# Shaping a minibinder against a bacterial phasin domain protein

The target is a bacterial phasin domain-containing protein: MYNVMDSMKDQMKPLADLTAVGTQAFEKLLKKHVDLAGDCFESGLAQARQYSSPTDLPALMGAQGAFMADMGKKMFDLAKFDMEVIAEANQALAGMLESSMKSMTTMPAWMSTKSA

The starting design is a 91-residue minibinder: ERRRRRREERESRRGERKDRVDSLVRRQREAASAARSALRAEAEEAKKKKGGGPEDVLRALLVVIVLTILVFATVYLANFEVFLELVRLFL

The predicted pose of the binder on its target:
């Protein structure tokens, strides 16, 4: 008779490892998103202060263009960072699967030779 | 002589318009600060639910992304409003 609690514990280990990988990725993304949100607000405030003392129309248009380029760069850098974090998490999962498969492949040899 | 006084009045009214624009930006800054606090509160609640399954982590991830998009949209719209006001001032 097997114990249902022991079966649940065996199933929970792979879920715990998956959750740990996801939690690590989430923490990286959260820090980046919070930091970027702060940078975005500060850039917007700095732009608004610059607009309080306009010098001429070409300078105004140039400042607006530079601001839009900066915001676009921030969004692109965030998307790139997010993709890198997700790729890193996928590599960790692939490594866990490879280790499990190698352990299963070598176990039969271990059972034959260690039986003294 | 009286033309000089009218020009000085116009400059004073331009100063009042600047103060109104700065007040609107400040209100948006305060709203943005409240949104940042809400983001941090969501992050701390997600940390406490660490023992939850992968679905809880994915949901928290989605919420953070949506809130970040809202932050970008808010800053962009506020900048566009100020830009339009300045263009009207030159015209």
């Amino acid at each position: 008779m097997y114990n249902v609690m022991d079966s649940m514990k065996d199933q929970m280990k792979p879920l715990a490892d998956l959750t740990a990988v996801g939690t690590q990725a989430f923490e990286k993304l959260l820090k980046k998103h919070v930091d970027l949100a702060g940078d975005c607000f500060e850039s917007g405030l700095a732009q608004a202060r610059q607009y309080s003392s306009p010098t001429d129309l070409p300078a105004l248009m140039g400042a607006q263009g530079a601001f839009m380029a900066d915001m676009g760069k921030k969004m692109f850098d965030l998307a790139k960072f997010d993709m890198e974090v997700i790729a890193e998490a996928n590599q960790a999962l692939a490594g866990m699967l490879e280790s499990s498969m190698k352990s299963m492949t070598t176990m039969p040899a271990w059972m034959s030779t260690k039986s003294a | 002589e009286r033309r000089r006084r009218r020009r000085e009045e116009r400059e004073s009214r331009r100063g009042e318009r600047k103060d109104r624009v700065d007040s609107l930006v400040r209100r948006q800054r305060e709203a943005a600060s409240a949104a940042r606090s809400a983001l941090r509160a969501e992050a701390e609640e997600a940390k406490k639910k660490k023992g939850g399954g992968p679905e809880d982590v994915l949901r928290a991830l989605l919420v953070v992304i949506v809130l970040t998009i809202l932050v970008f949209a808010t800053v962009y719209l506020a900048n566009f409003e100020v830009f339009l006001e300045l263009v009207r001032l030159f015209l």

Every structure and binding outcome here is a prediction, with no experimental measurement behind it.

## Variant 1

The binder's arginine 36 goes to tyrosine in helix 1, and phenylalanine 90 to leucine in helix 2. Modelled with the target, this variant is seemingly a much stronger binder.

Arg36 only grazes the target's Gly38, whereas Tyr36 lies against Ala37, Gly38 and Phe41, a nonpolar patch that plausibly suits a ring. Leu90 trades the target's Asp56 and Leu60 for Leu57. Either replacement could be responsible, and both carry forward.

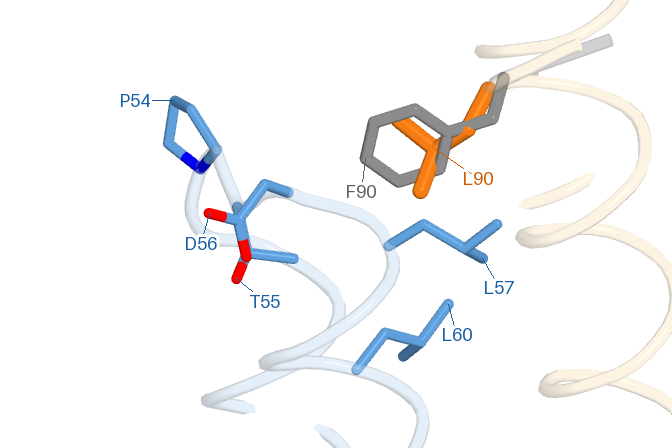
Phenylalanine 90 to leucine near Asp56, Leu57 and Leu60, with the old side chain gray, the new one orange and target residues blue. In every panel, a dashed line is a polar contact in that particular model; the description keeps to bonds found in a majority of the models.

## Variant 2

In helix 2, phenylalanine 72 goes to histidine and leucine 86 to phenylalanine. Predicted binding is essentially unaffected, so neither is kept.

Phe72 sits among the target's Leu36, Cys40, Met71, Lys74 and Met75. His72 retains only the methionines but hydrogen-bonds to the Met71 backbone, which may compensate. Phe86 meets the target's Tyr51 and Leu60, just as leucine does.

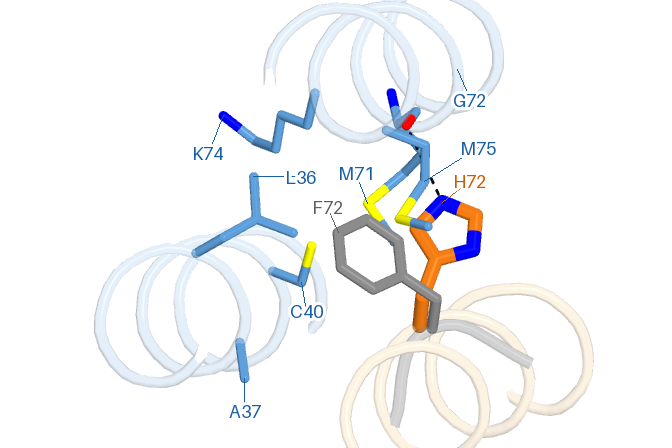
Phenylalanine 72 to histidine beside the target's Cys40, Met71 and Met75.

## Variant 3

Phenylalanine 72 goes to tryptophan and valine 87 to phenylalanine, both in helix 2. On this prediction, binding would be far weaker, and both are dropped.

The binder shifts, and neither new ring finds a steady partner. Phe72's pocket and Val87's contact with the target's Leu57 are both lost, perhaps because one or both larger side chains cannot fit.

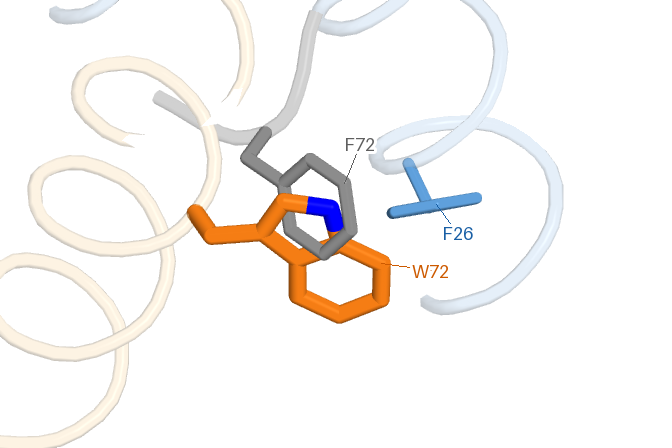
Phenylalanine 72 to tryptophan with the target's Phe26, the earlier binder overlaid on the variant's pose.

## Variant 4

With phenylalanine 72 to glutamine and leucine 90 to threonine, the binder is expected to rank below the best design so far, which stays.

Gln72 reaches only Cys40 in the target's pocket, and the shorter Thr90 hardly meets the target's Leu57. Thinner nonpolar packing at these two helix 2 sites is a likely explanation.

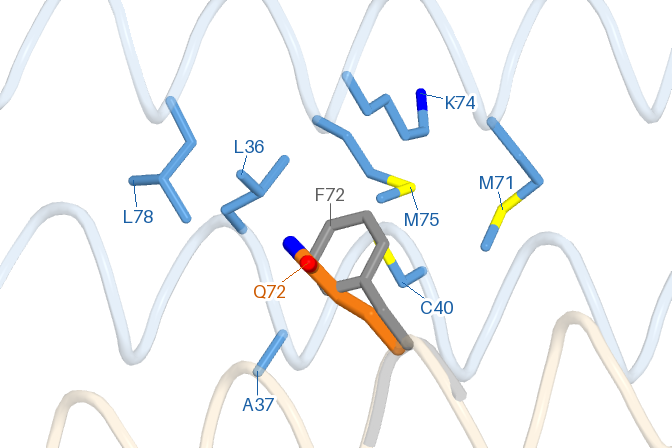
Phenylalanine 72 to glutamine among the target's Leu36, Cys40, Met71 and Met75.

## Variant 5

Leucine 39 goes to methionine in helix 1, and phenylalanine 80 to serine in helix 2. The variant is predicted to be a much weaker binder and is set aside.

No reliable bound arrangement emerges. Beforehand, Leu39 rests on the target's Val34 and Phe80 only brushes Gln64, modest contacts that do not explain so large a drop.

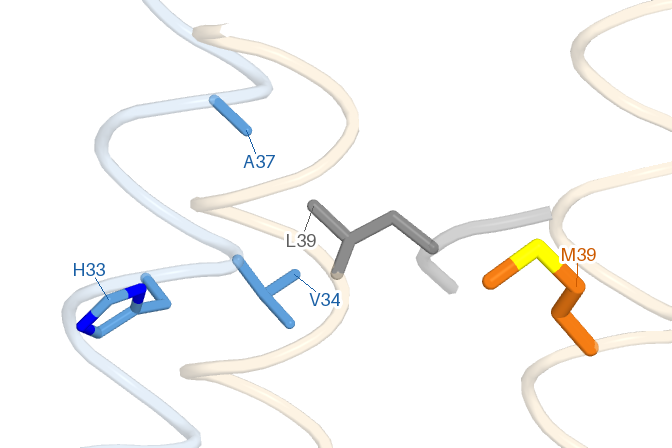
Leucine 39 to methionine near the target's Val34, overlaid on the earlier design's pose.

## Variant 6

Helix 2 takes three replacements: isoleucine 65 to glutamine, phenylalanine 83 to aspartate and leucine 90 to glutamate. Computed binding is far worse, and none is retained.

The complex cannot be modelled with confidence. Ile65 had covered the target's His33, Phe83 its Leu60, Met61 and Gln64, and Leu90 its Leu57. Burying charges against such greasy surfaces is probably costly.

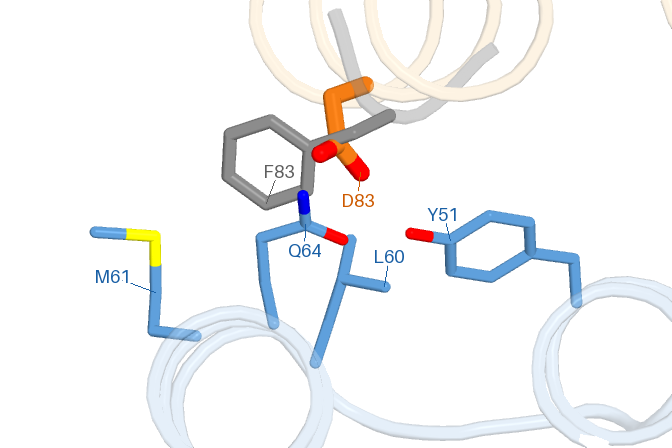
Phenylalanine 83 to aspartate near the target's Leu60, Met61 and Gln64, overlaid on the earlier design's pose.

## Variant 7

Valine 25 goes to isoleucine and alanine 32 to arginine in helix 1, with leucine 90 to histidine in helix 2. The prediction is weaker binding, so the best design so far stands.

Ile25 turns a glancing contact with the target's Ala48 into packing on Leu45 and Ala48. Arg32 still meets Phe41, and His90 adds Asp56 to Leu57. However, the binder's Arg29, Ser33 and Tyr36 each lose a contact, suggesting that helix 1 sits less comfortably.

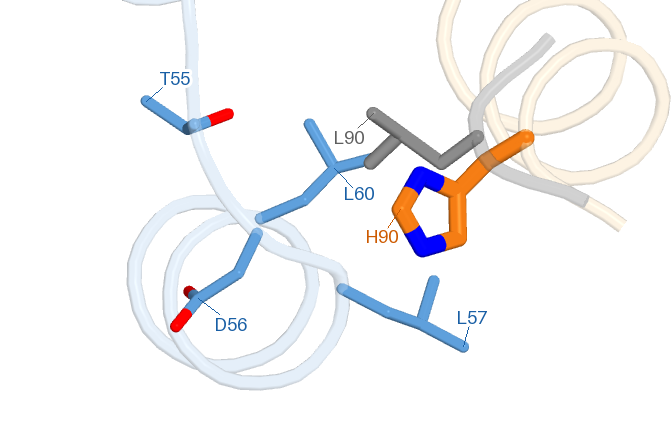
Leucine 90 to histidine beside the target's Asp56 and Leu57.

## Variant 8

Alanine 46 goes to serine in helix 1, while valine 75 goes to tyrosine and phenylalanine 83 to leucine in helix 2. The modelled binder ranks far below the best design so far and is discarded.

It has no dependable placement on the target. Ala46 had touched the target's Leu30, Val75 its Cys40 and Met71, and Phe83 the patch around Leu60. Tyrosine may crowd valine's space, though the other replacements could matter as much.

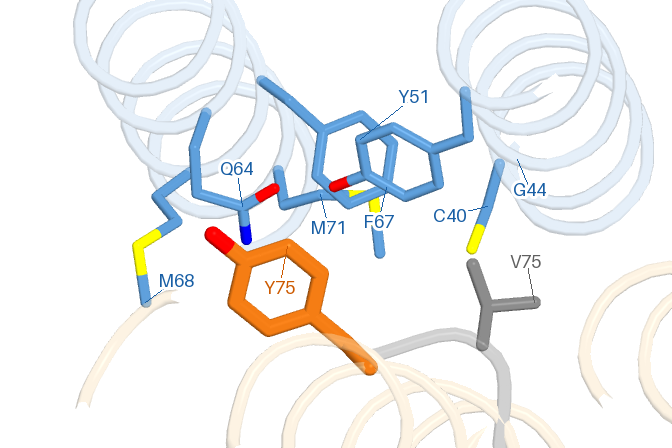
Valine 75 to tyrosine near the target's Cys40 and Met71, overlaid on the earlier design's pose.

## Variant 9

Lysine 50 goes to leucine in helix 1, and leucine 86 to alanine in helix 2. In the modelled complex, this appears to be a stronger binder, and both carry forward.

Leu50 gives up lysine's salt bridge to the target's Glu27 and packs against Thr23, Phe26 and Glu27. Ala86 keeps the target's Tyr51 and Leu60. Its small size may let the helix settle closer, since the binder's Phe83 gains Tyr51 and Leu89 gains Pro54.

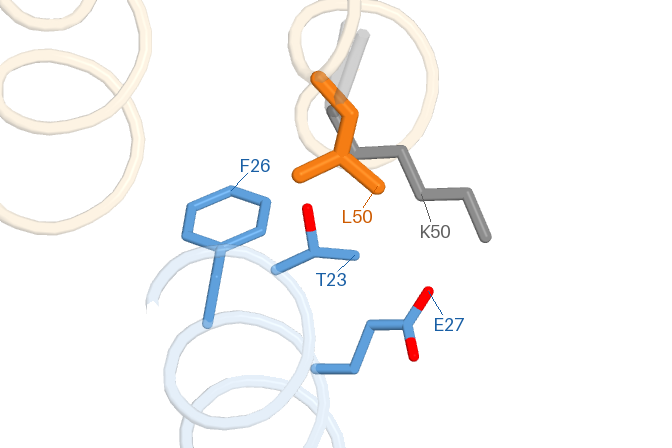
Lysine 50 to leucine beside the target's Thr23, Phe26 and Glu27.

## Variant 10

In helix 1, valine 25 goes to isoleucine, arginine 29 to glutamate and alanine 32 to glycine. Predicted binding is better, making this the best design so far.

Ile25 extends from the target's Ala48 to Arg49 and Ser52. Glu29 keeps Leu45 and forms a salt bridge with Arg49, a charge that the old arginine would tend to repel. Gly32 largely lets go of the target's Phe41, while the binder's Tyr36 gains a hydrogen bond to the Val34 backbone. The charge pairing is an appealing explanation, but it is not tested alone.

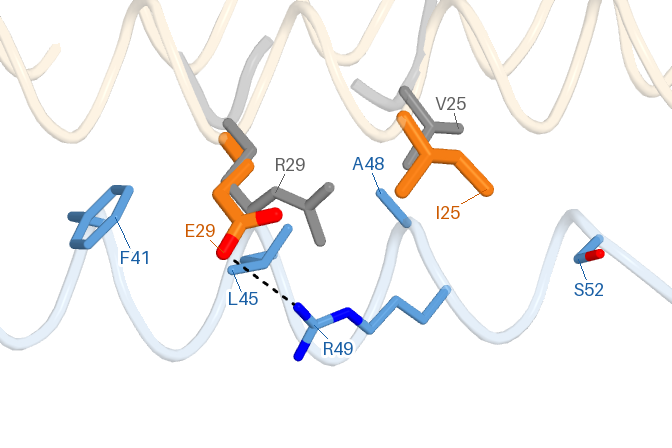
Valine 25 to isoleucine and arginine 29 to glutamate near the target's Leu45, Ala48, Arg49 and Ser52.

## Variant 11

Leucine 62 goes to lysine, tyrosine 76 to glutamine and leucine 84 to glutamate, all in helix 2. On this prediction, binding would be little different, and they are not adopted.

Positions 62 and 84 have no lasting target contact before or after, which may be why they accept charges. Gln76 loses the target's Met68 but keeps Met71.

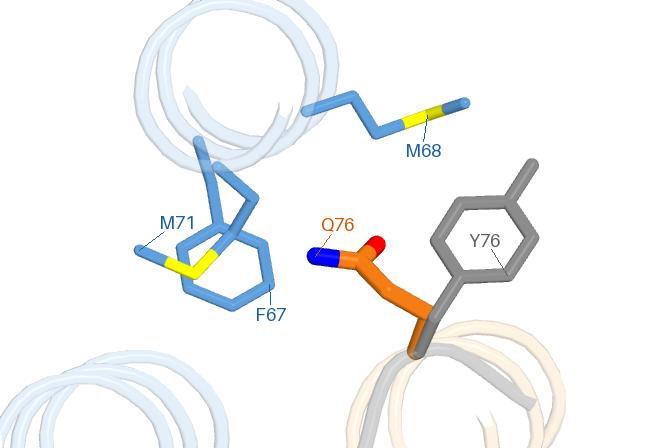
Tyrosine 76 to glutamine beside the target's Met68 and Met71.

## Variant 12

With valine 21 to isoleucine in helix 1 and glycine 53 to aspartate in the loop, the binder is expected to rank alongside the best design so far, which remains.

Either side chain at 21 only skims the target's Tyr51 and Ser52, and position 53 makes no steady contact in either form.

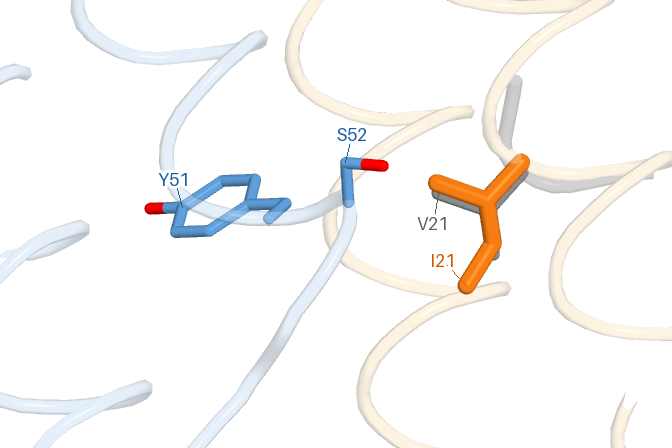
Valine 21 to isoleucine near the target's Tyr51 and Ser52.

## Variant 13

Leucine 50 goes to arginine in helix 1, with threonine 74 to isoleucine and phenylalanine 80 to glutamine in helix 2. The modelled variant seems about as strong a binder and is not kept.

Arg50 keeps the target's Phe26 and exchanges Thr23 for a salt bridge with Glu27, possibly an even trade. Position 74 stays clear of the target, while Gln80 turns a faint contact with Gln64 into a hydrogen bond.

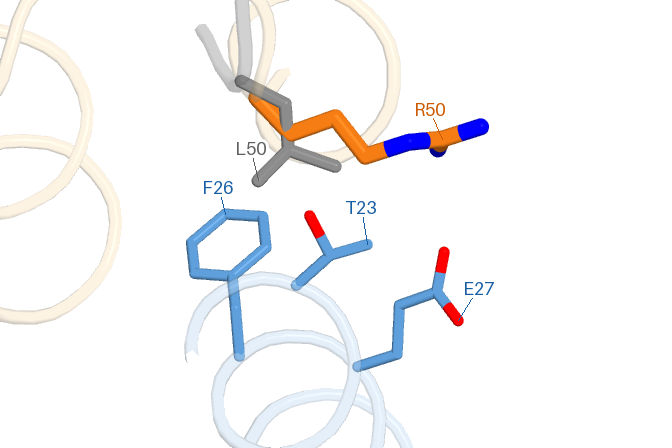
Leucine 50 to arginine beside the target's Thr23, Phe26 and Glu27.

## Variant 14

In helix 2, phenylalanine 72 goes to alanine and phenylalanine 80 to proline. Computed binding is much worse, and both are left behind.

No trustworthy complex emerges. Alanine removes the ring from the target's pocket around Met71. Phe80 has only marginal contact with Gln64, but proline lacks a backbone hydrogen-bond donor and may kink the helix.

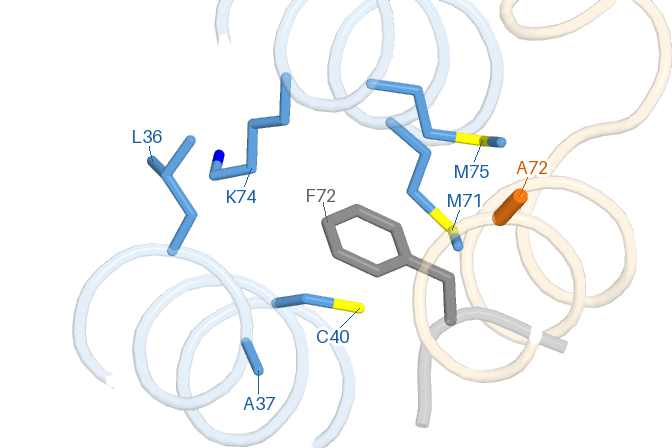
Phenylalanine 72 to alanine near the target's Leu36, Met71 and Met75, overlaid on the earlier design's pose.

## Variant 15

Glutamine 28 goes to methionine in helix 1, and phenylalanine 72 again to alanine. The prediction leaves binding about the same, so the best design so far is unchanged.

Ala72 touches only the target's Met75. Met28 swaps a hydrogen bond to the Gly44 backbone for packing on Gly44, Leu45 and Ala48, which might offset the loss. Alanine is evidently tolerable here, pointing to proline as the main problem in variant 14.

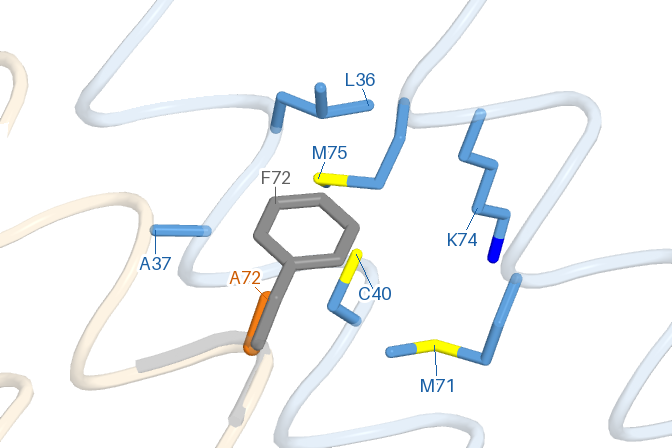
Phenylalanine 72 to alanine among the target's Leu36, Cys40, Met71 and Met75.

## Variant 16

Leucine 50 goes to valine in helix 1, with phenylalanine 83 to histidine and leucine 90 to phenylalanine in helix 2. The modelled binder ranks level with the best design so far and does not replace it.

Val50 retains the target's Thr23 and Phe26. His83 preserves phenylalanine's partners and adds a hydrogen bond to Tyr51. Phe90 keeps Pro54, Asp56 and Leu57, exchanging Leu60 for Thr55. Similar coverage probably explains the similar result.

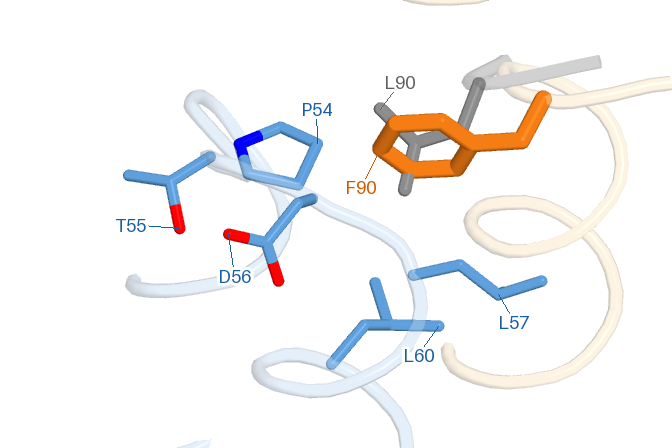
Leucine 90 to phenylalanine beside the target's Pro54, Thr55, Asp56, Leu57 and Leu60.

## What the target wants

The overall best is variant 10, which includes the replacements from variants 1 and 9 and is predicted to bind far better than the starting design.

Its sequence is: ERRRRRREERESRRGERKDRVDSLIRRQEEAGSAAYSALRAEAEEAKKKLGGGPEDVLRALLVVIVLTILVFATVYLANFEVFLEAVRLLL

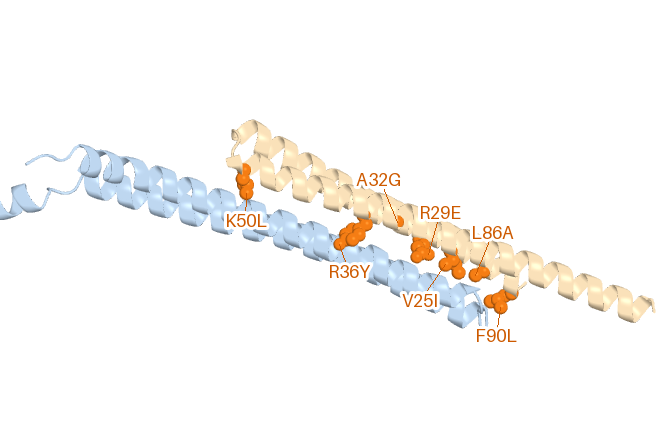
The final complex, with the target pale blue, the binder pale orange and side chains that differ from the start as orange spheres.

The predictions favor a mostly nonpolar interface across both binder helices, though replacements made together share the credit. On helix 1, they favor Ile25 against the target's Ala48, Glu29 opposite Arg49, Tyr36 over Val34, Ala37 and Gly38, and a side chain at 50 that covers Phe26, whether leucine, valine or arginine.

On helix 2, the binder's Val64, Ile65 and Thr68 surround the target's His33, Val75 meets Cys40, and Asn79 hydrogen-bonds to Gln47 and Gln64. Phe72 fills the pocket by the target's Met71, although histidine or alanine can serve in some combinations. Around the target's Tyr51, Leu57 and Leu60, the predictions favor phenylalanine or histidine at 83, accept a small alanine at 86, and prefer leucine or phenylalanine at 90.

Combinations to avoid, on these predictions, include those that add bulk at 72, 75 or 87, put acids at 83 and 90, or place proline within helix 2. Charges appear best placed opposite a complementary target residue or away from the interface, as at binder positions 53, 62 and 84.